The site on this target, a DUF7674 domain-containing protein from Bacteroidota, mixes acidic side chains with aromatic and small polar ones across helices and loops. A binder has to cover the nonpolar surface without stranding carboxylates away from water or a partner. The binder here is a nanobody, numbered sequentially along its chain. All structures and binding changes are computed rather than measured.

Target sequence: MNDFEKLDIFISKIVKDKLYEMVPEYSYYENEETGIYFFMNEFTSALIDEIEQSQSNKFIDNSFEFINSLGESHNLEIVNIVKVGVLEILYTSEKLKREKIEELLSEKLKPIFRSFSKYYY

Starting nanobody: QVQLQESGGGLVQPGGSLRLSCAASGSTRIFNVMGWYRQDPGKGRELVALISIFGVAYYAGSVKGRFTISRDNAKNTVYLEMSSLKPEDTAVYYCNARLRRSPVEQDSFWGQGTQVTVSS

Predicted structure:
Amino acid sequence: MNDFEKLDIFISKIVKDKLYEMVPEYSYYENEETGIYFFMNEFTSALIDEIEQSQSNKFIDNSFEFINSLGESHNLEIVNIVKVGVLEILYTSEKLKREKIEELLSEKLKPIFRSFSKYYY
Amino acid sequence: QVQLQESGGGLVQPGGSLRLSCAASGSTRIFNVMGWYRQDPGKGRELVALISIFGVAYYAGSVKGRFTISRDNAKNTVYLEMSSLKPEDTAVYYCNARLRRSPVEQDSFWGQGTQVTVSS
Repeated sequence: MNDFEKLDIFISKIVKDKLYEMVPEYSYYENEETGIYFFMNEFTSALIDEIEQSQSNKFIDNSFEFINSLGESHNLEIVNIVKVGVLEILYTSEKLKREKIEELLSEKLKPIFRSFSKYYY
Repeated sequence: QVQLQESGGGLVQPGGSLRLSCAASGSTRIFNVMGWYRQDPGKGRELVALISIFGVAYYAGSVKGRFTISRDNAKNTVYLEMSSLKPEDTAVYYCNARLRRSPVEQDSFWGQGTQVTVSS
């Protein structure tokens, strides 16, 4: 296992551990090692489903605290995991209103979220 | 109830191609994950590929570059396009679909399997 593979495993563990710590309302059965982007994709899908139900709840609040906390990272790979694994999916979801999502994002993540307008309708 | 029906298996020569399909019935909801597993006689079931509702795919290392998973959410159907098939790919292939009920609960459903045999 080379140094880059060890770093990817370590970063994935940091992000997953932080999610479970910050969002105790979320459970994901990890039957297989599927990688961090698939994992974040499943989390984001669960978040979209809850937002669509128009539920104001602890899961939604804690999820955005988690997302915003990752956006404060000095590690560009972690920020990219948020950008691609969460924000792009939120931006392109037809179930969500982009302006409402933007209001929940930190000041660091707002410009990243808005930048998707360059690629999507 | 939810039922998964696989199709497209069969006998093929090494280097050949097959396309598996799995149609889900009995649910009006779109599955959050669909995928394929395979099992040799006397061995455990192994993950082949998964695909999220958004089209993000994961592949087992043994099939990466040779197999392509895709899904059609409108039809609740998942596909596995297999190319450059090897005798080692011989197995019963099982469709899997997962339906999230809440942030903490999901159901998992399985098809009955379809045989793929790669032999001269």

Mutations are always on the binder. Each variant is built on and compared with the current lead, initially the starting nanobody, and replaces it only if predicted to bind better.

## Variant 1: I51L, F54L, P103E

Carrying I51L, F54L and P103E, the binder is predicted to bind far worse. It has no reliable modelled placement. In the lead, I51 only grazes the target, F54 in CDR2 covers target N41, S45 and I89, and P103 in CDR3 lies against target Y26, E50 and F59. A glutamate beside target E50 could be repelled.

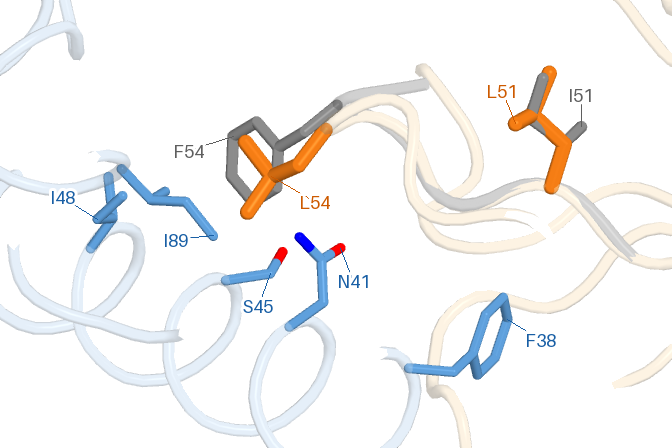
F54L and I51L overlaid on the lead's pose near target F38, N41, S45 and I89, with old side chains gray, new ones orange and target residues blue. In every panel, a dashed line is a polar contact in that particular model; the text follows the consensus of the predictions, so the two can differ.

## Variant 2: I51L, S52H, R100K

With I51L, S52H and R100K, the binder appears much weaker in the model. Its placement is uncertain. The lead's S52 hydrogen-bonds to target N41 beside F38, where histidine may be crowded. Its R100 bridges target E42 and D49 and bonds to S45, a network lysine might struggle to reproduce.

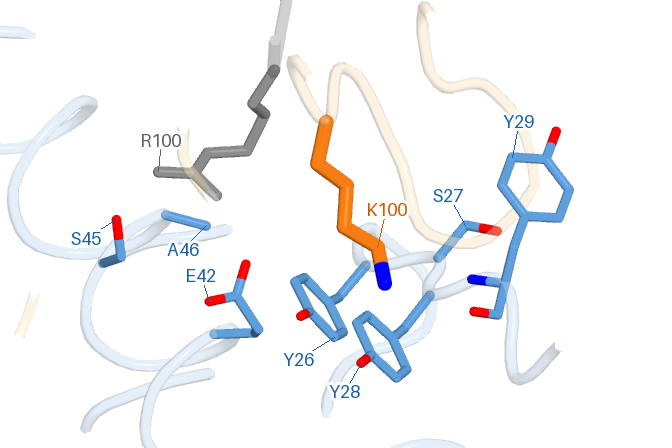
R100K overlaid on the lead's pose near target E42, S45 and A46.

## Variant 3: V104R

V104R increases predicted affinity, and this variant becomes the current lead. In CDR3, valine rests against target Y26 and S27; arginine instead lies along E25 and hydrogen-bonds to the P24 backbone. Its reach and charge plausibly suit this acidic loop, despite lost contacts with target E32 elsewhere.

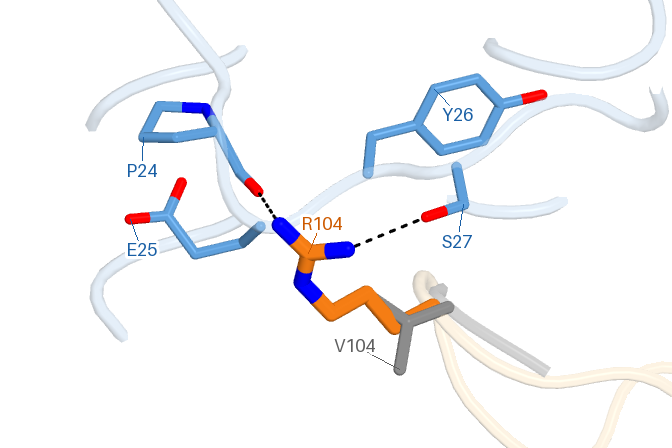
V104R beside target P24, E25, Y26 and S27.

## Variant 4: F54Y, Y58N, Q106N

F54Y, Y58N and Q106N together are predicted to make the binder less potent. Y54 keeps target S45 and I89 but loses N41. N58 in CDR2 gives up target E33, gains F38 and bonds to the G35 backbone. Position 106 loses its faint contact with target Y29. No single cause stands out.

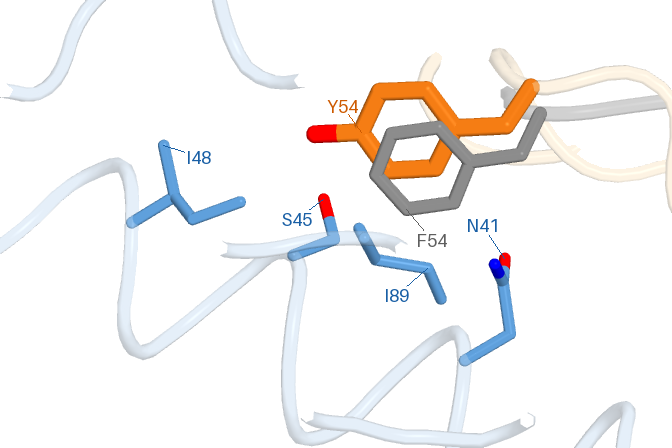
F54Y near target N41, S45, I48 and I89.

## Variant 5: V33A, I53R

Carrying V33A and I53R, the binder is predicted to bind better, and it takes over as the current lead. Alanine in CDR1 largely withdraws from target F38 and E42. In CDR2, a marginal isoleucine contact becomes an arginine that bonds to target S45 and pairs with D49. That pairing is a plausible source of the gain, though untested alone. Binder R100 shifts from target E42 toward Y26 and the S27 backbone.

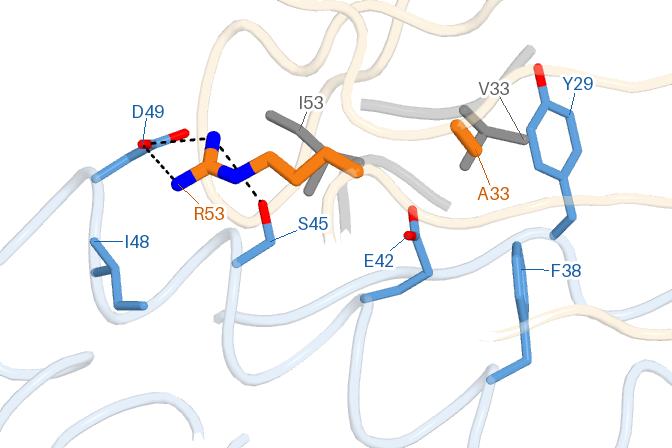
I53R and V33A among target F38, E42, S45 and D49.

## Variant 6: Y58N, R98K, Q106N

With Y58N, R98K and Q106N, the modelled binding is tighter, making this the current lead. N58 trades a backbone hydrogen bond at target E33 for one at G35 and contacts F38. In CDR3, K98 preserves the salt bridge to target E32, and N106 settles against target Y29. Binder R29 also gains a bridge to target D49. Y58N and Q106N appeared in the weaker variant 4, so the accompanying residues seem to matter.

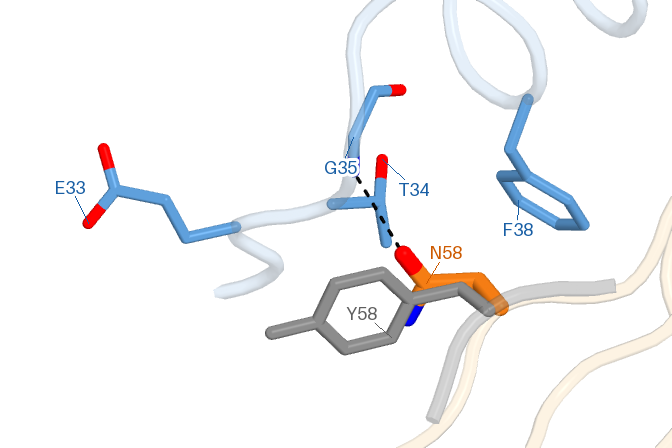
Y58N beside target E33, T34, G35 and F38.

## Variant 7: P103A

P103A leaves predicted affinity about level, so the lead stays. Alanine loses target E50 but keeps F59 and the backbone hydrogen bond with S27. The proline ring therefore seems dispensable if those contacts survive.

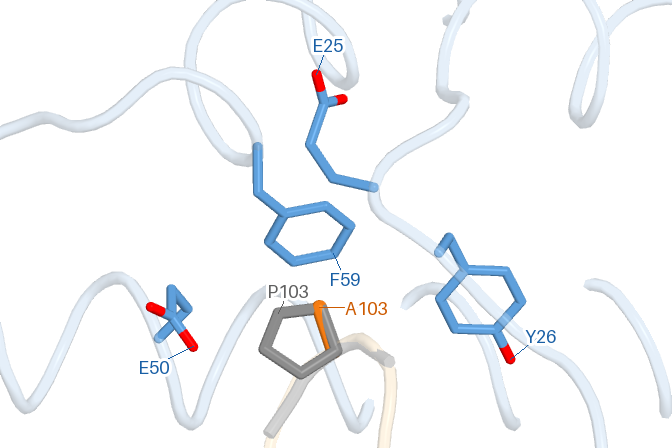
P103A near target Y26, E50 and F59.

## Variant 8: I51V, A57T, R100Y

I51V, A57T and R100Y are expected to render the binder far less potent. Positions 51 and 57 remain peripheral to target F38. Y100 reaches target D49 and E50 but abandons Y26 and the S27 backbone, and binder K98 loses its salt bridge. Losing the arginine seems the likeliest cause.

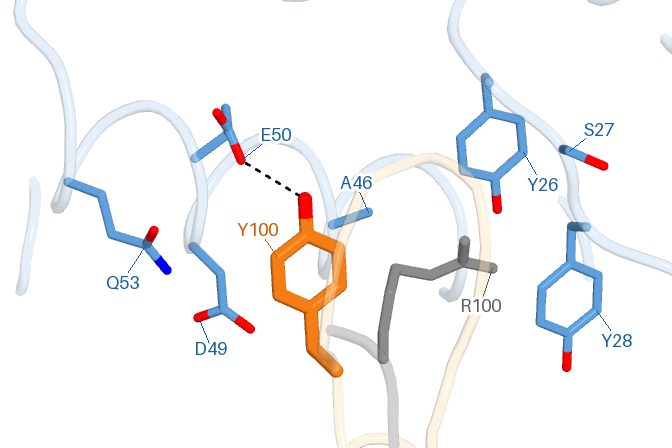
R100Y among target Y26, S27, A46, D49 and E50.

## Variant 9: A57W, R104N

Carrying A57W and R104N, the binder is predicted to bind much worse. Tryptophan makes no lasting contact where alanine brushed target F38. Asparagine, shorter than arginine and uncharged, loses target E25 without finding another partner.

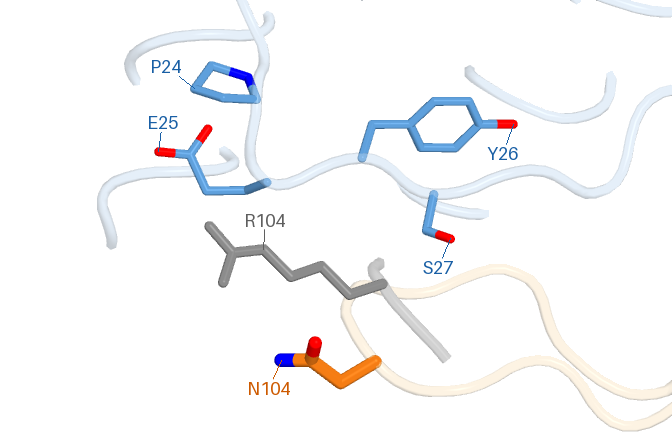
R104N near target P24, E25, Y26 and S27.

## Variant 10: L50R, V56T

With L50R and V56T, the binder appears far weaker in the model. No dependable pose emerges. Both original CDR2 side chains cover target F38, so replacing them with charged and polar groups probably spoils a hydrophobic contact.

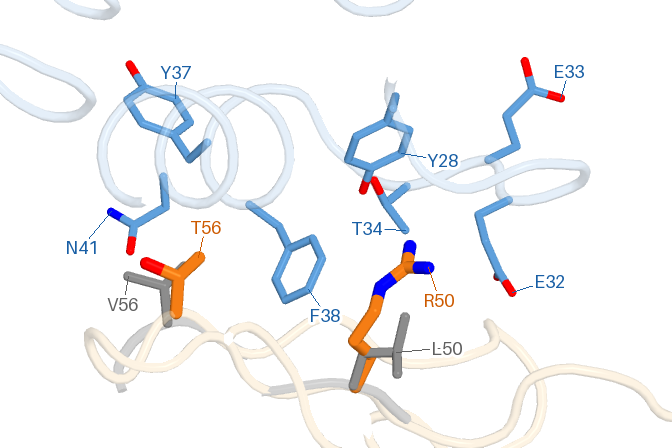
V56T and L50R overlaid on the lead's pose near target F38 and N41.

## Variant 11: F54S, R104Y

F54S with R104Y roughly matches the lead in predicted affinity and is not carried forward. Serine exchanges broad contact with target N41, S45, I48 and I89 for a hydrogen bond to N41. Y104 keeps target E25, adds S27 and forms backbone hydrogen bonds with both. A gain there may offset a loss at 54, or both may be neutral.

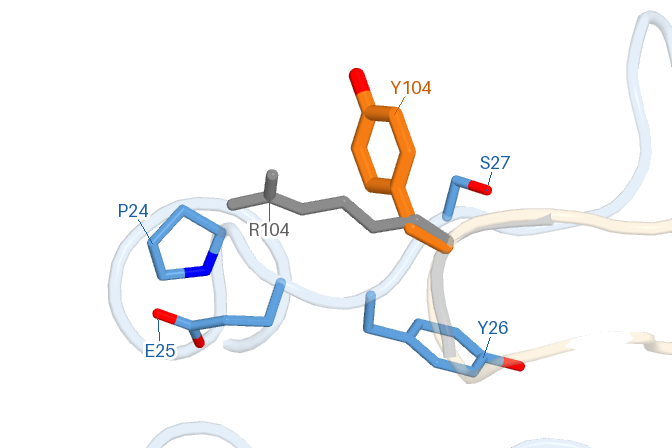
R104Y beside target E25, Y26 and S27.

## Variant 12: A33V, R53I, K98R

A33V, R53I and K98R are predicted to leave the binder far less potent. Its placement is unreliable. Isoleucine cannot supply R53's polar bonds to target S45 and D49, and valine may crowd target Y29 where A33 fitted. All three restore starting residues, suggesting that the remaining mutations depend on their context.

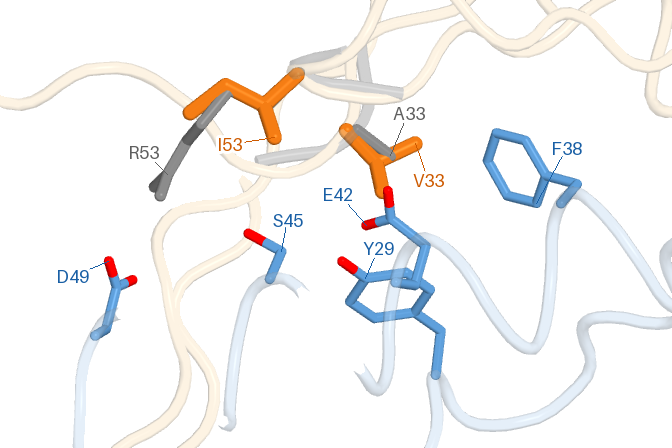
R53I and A33V overlaid on the lead's pose near target Y29, E42, S45 and D49.

## Variant 13: R53I, N58Y, R104V

Carrying R53I, N58Y and R104V, the binder is predicted to bind far worse. Y58 and V104 still contact the target, but the bond from 58 to target G35 disappears. I53 scarcely reaches target S45, and target D49 loses both binder R53 and R29 as partners. Hydrophobic contact apparently cannot replace these polar links.

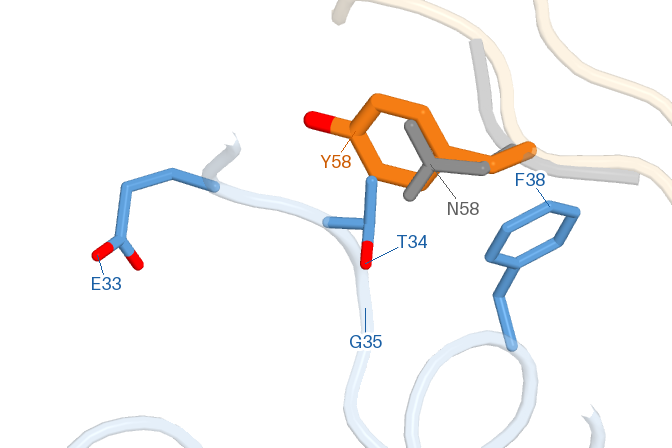
N58Y beside target T34, G35 and F38.

## Variant 14: F54Q, R100I

With F54Q and R100I, the modelled binding is much looser. Q54 bonds to target S45 but leaves I48 and I89. I100 keeps target A46 while losing Y26 and the S27 backbone. Since variant 11 tolerates losing F54, suspicion leans toward position 100.

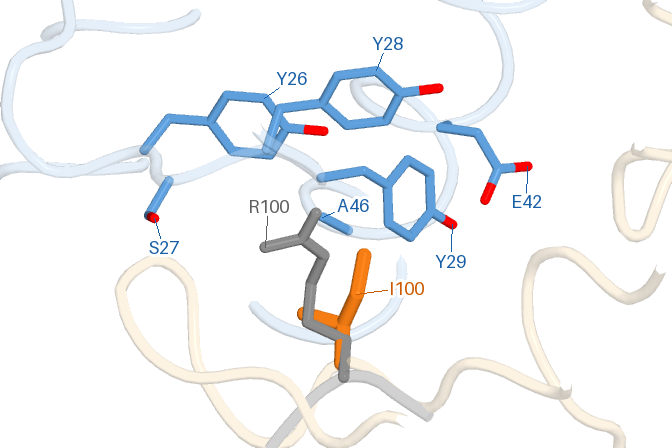
R100I near target Y26, S27 and A46.

## Variant 15: R53E, K98R, R104V

R53E, K98R and R104V sharply decrease predicted affinity. E53 still bonds to target S45, but puts a like charge near D49 in place of a salt bridge, probably at a cost. R98 switches from target E32 to E30, and V104 contacts target S27 instead of E25.

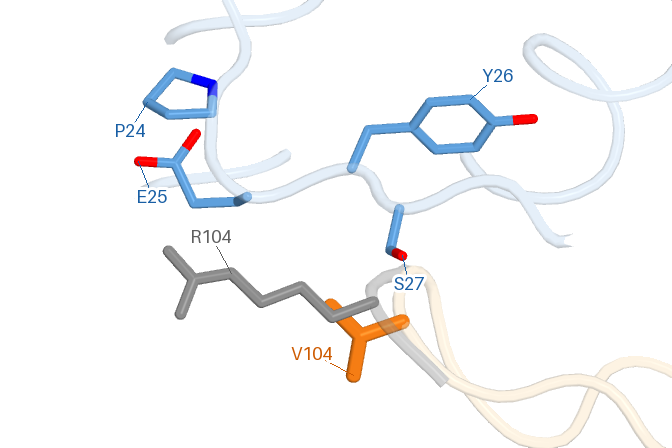
R104V near target E25, Y26 and S27.

## Variant 16: N32H, K98R, N106G

N32H, K98R and N106G are expected to make the binder less potent. In CDR1, H32 bonds to target E42 rather than S45. R98 loses the bridge to target E32, and positions 33, 98 and 106 all let go of target Y29, which may explain the decline.

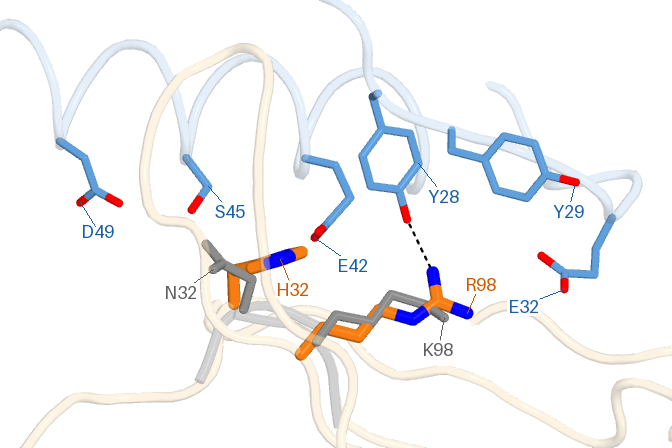
N32H and K98R among target Y29, E32, E42 and S45.

## Variant 17: L50I, P103T, R104H

Carrying L50I, P103T and R104H, the binder is predicted to bind much worse. I50 retains target F38. T103 bonds to the target's E25 backbone instead of S27, while H104 moves from target E25 to S27. This suggests a less favorable seating of CDR3.

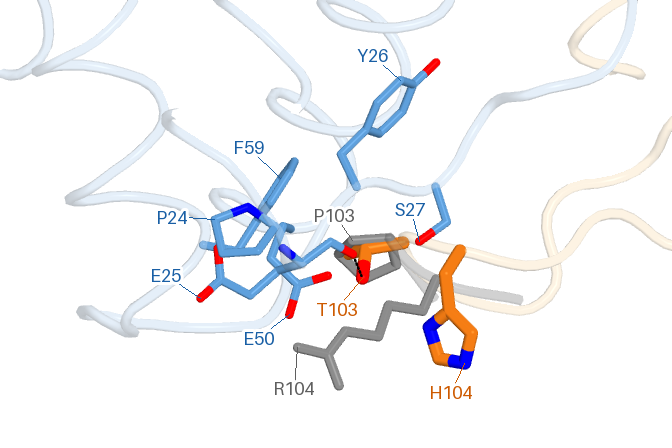
P103T and R104H near target E25, S27, E50 and F59.

## Variant 18: K98L, P103F

With K98L and P103F, the binder appears far weaker in the model. Leucine loses target Y29 and the E32 salt bridge. F103 keeps target E50 and F59 and adds E25, but forfeits the S27 backbone bond. The added bulk evidently does not compensate.

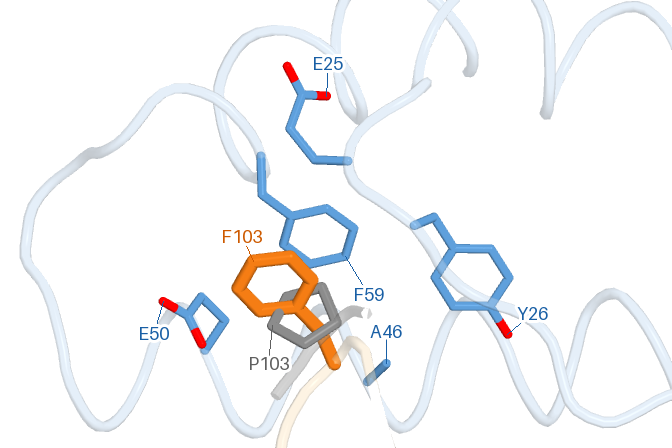
P103F near target E25, E50 and F59.

## What the target wants

The best design is variant 6, carrying V33A, I53R, Y58N, R98K, V104R and Q106N. It is predicted to bind far better than the starting nanobody, with a confidently modelled interface.

Final sequence: QVQLQESGGGLVQPGGSLRLSCAASGSTRIFNAMGWYRQDPGKGRELVALISRFGVANYAGSVKGRFTISRDNAKNTVYLEMSSLKPEDTAVYYCNAKLRRSPRENDSFWGQGTQVTVSS

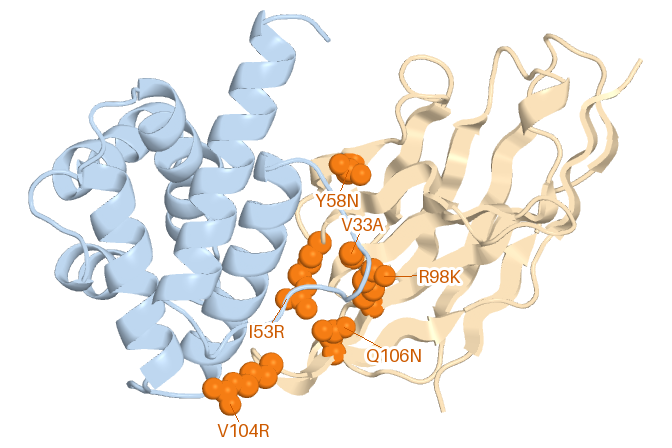
The final complex, with the target pale blue, the binder pale orange and side chains changed from the start as orange spheres.

The predictions favor basic side chains facing the target's carboxylates: binder R53 and R29 at D49, K98 at E32, and R104 along E25. Only the gain from R104 is isolated, and tyrosine there is tolerated alongside F54S. Binder R100 also seems worth keeping, since every variant replacing it is predicted to be far weaker.

Around these charges, the predictions favor nonpolar L50 and V56 over target F38, small S52 at target N41, and N58 at the target's G35 backbone. Binder A33 and N106 fit against target Y29, while proline or alanine at 103 preserves the backbone bond to target S27. Binder F54 covers target I48 and I89 but may be replaceable.

With the caution that most mutations come in groups, the predictions argue against removing the positive charge at 53 or 98, putting charge over target F38, or placing acidic or bulky side chains at 103.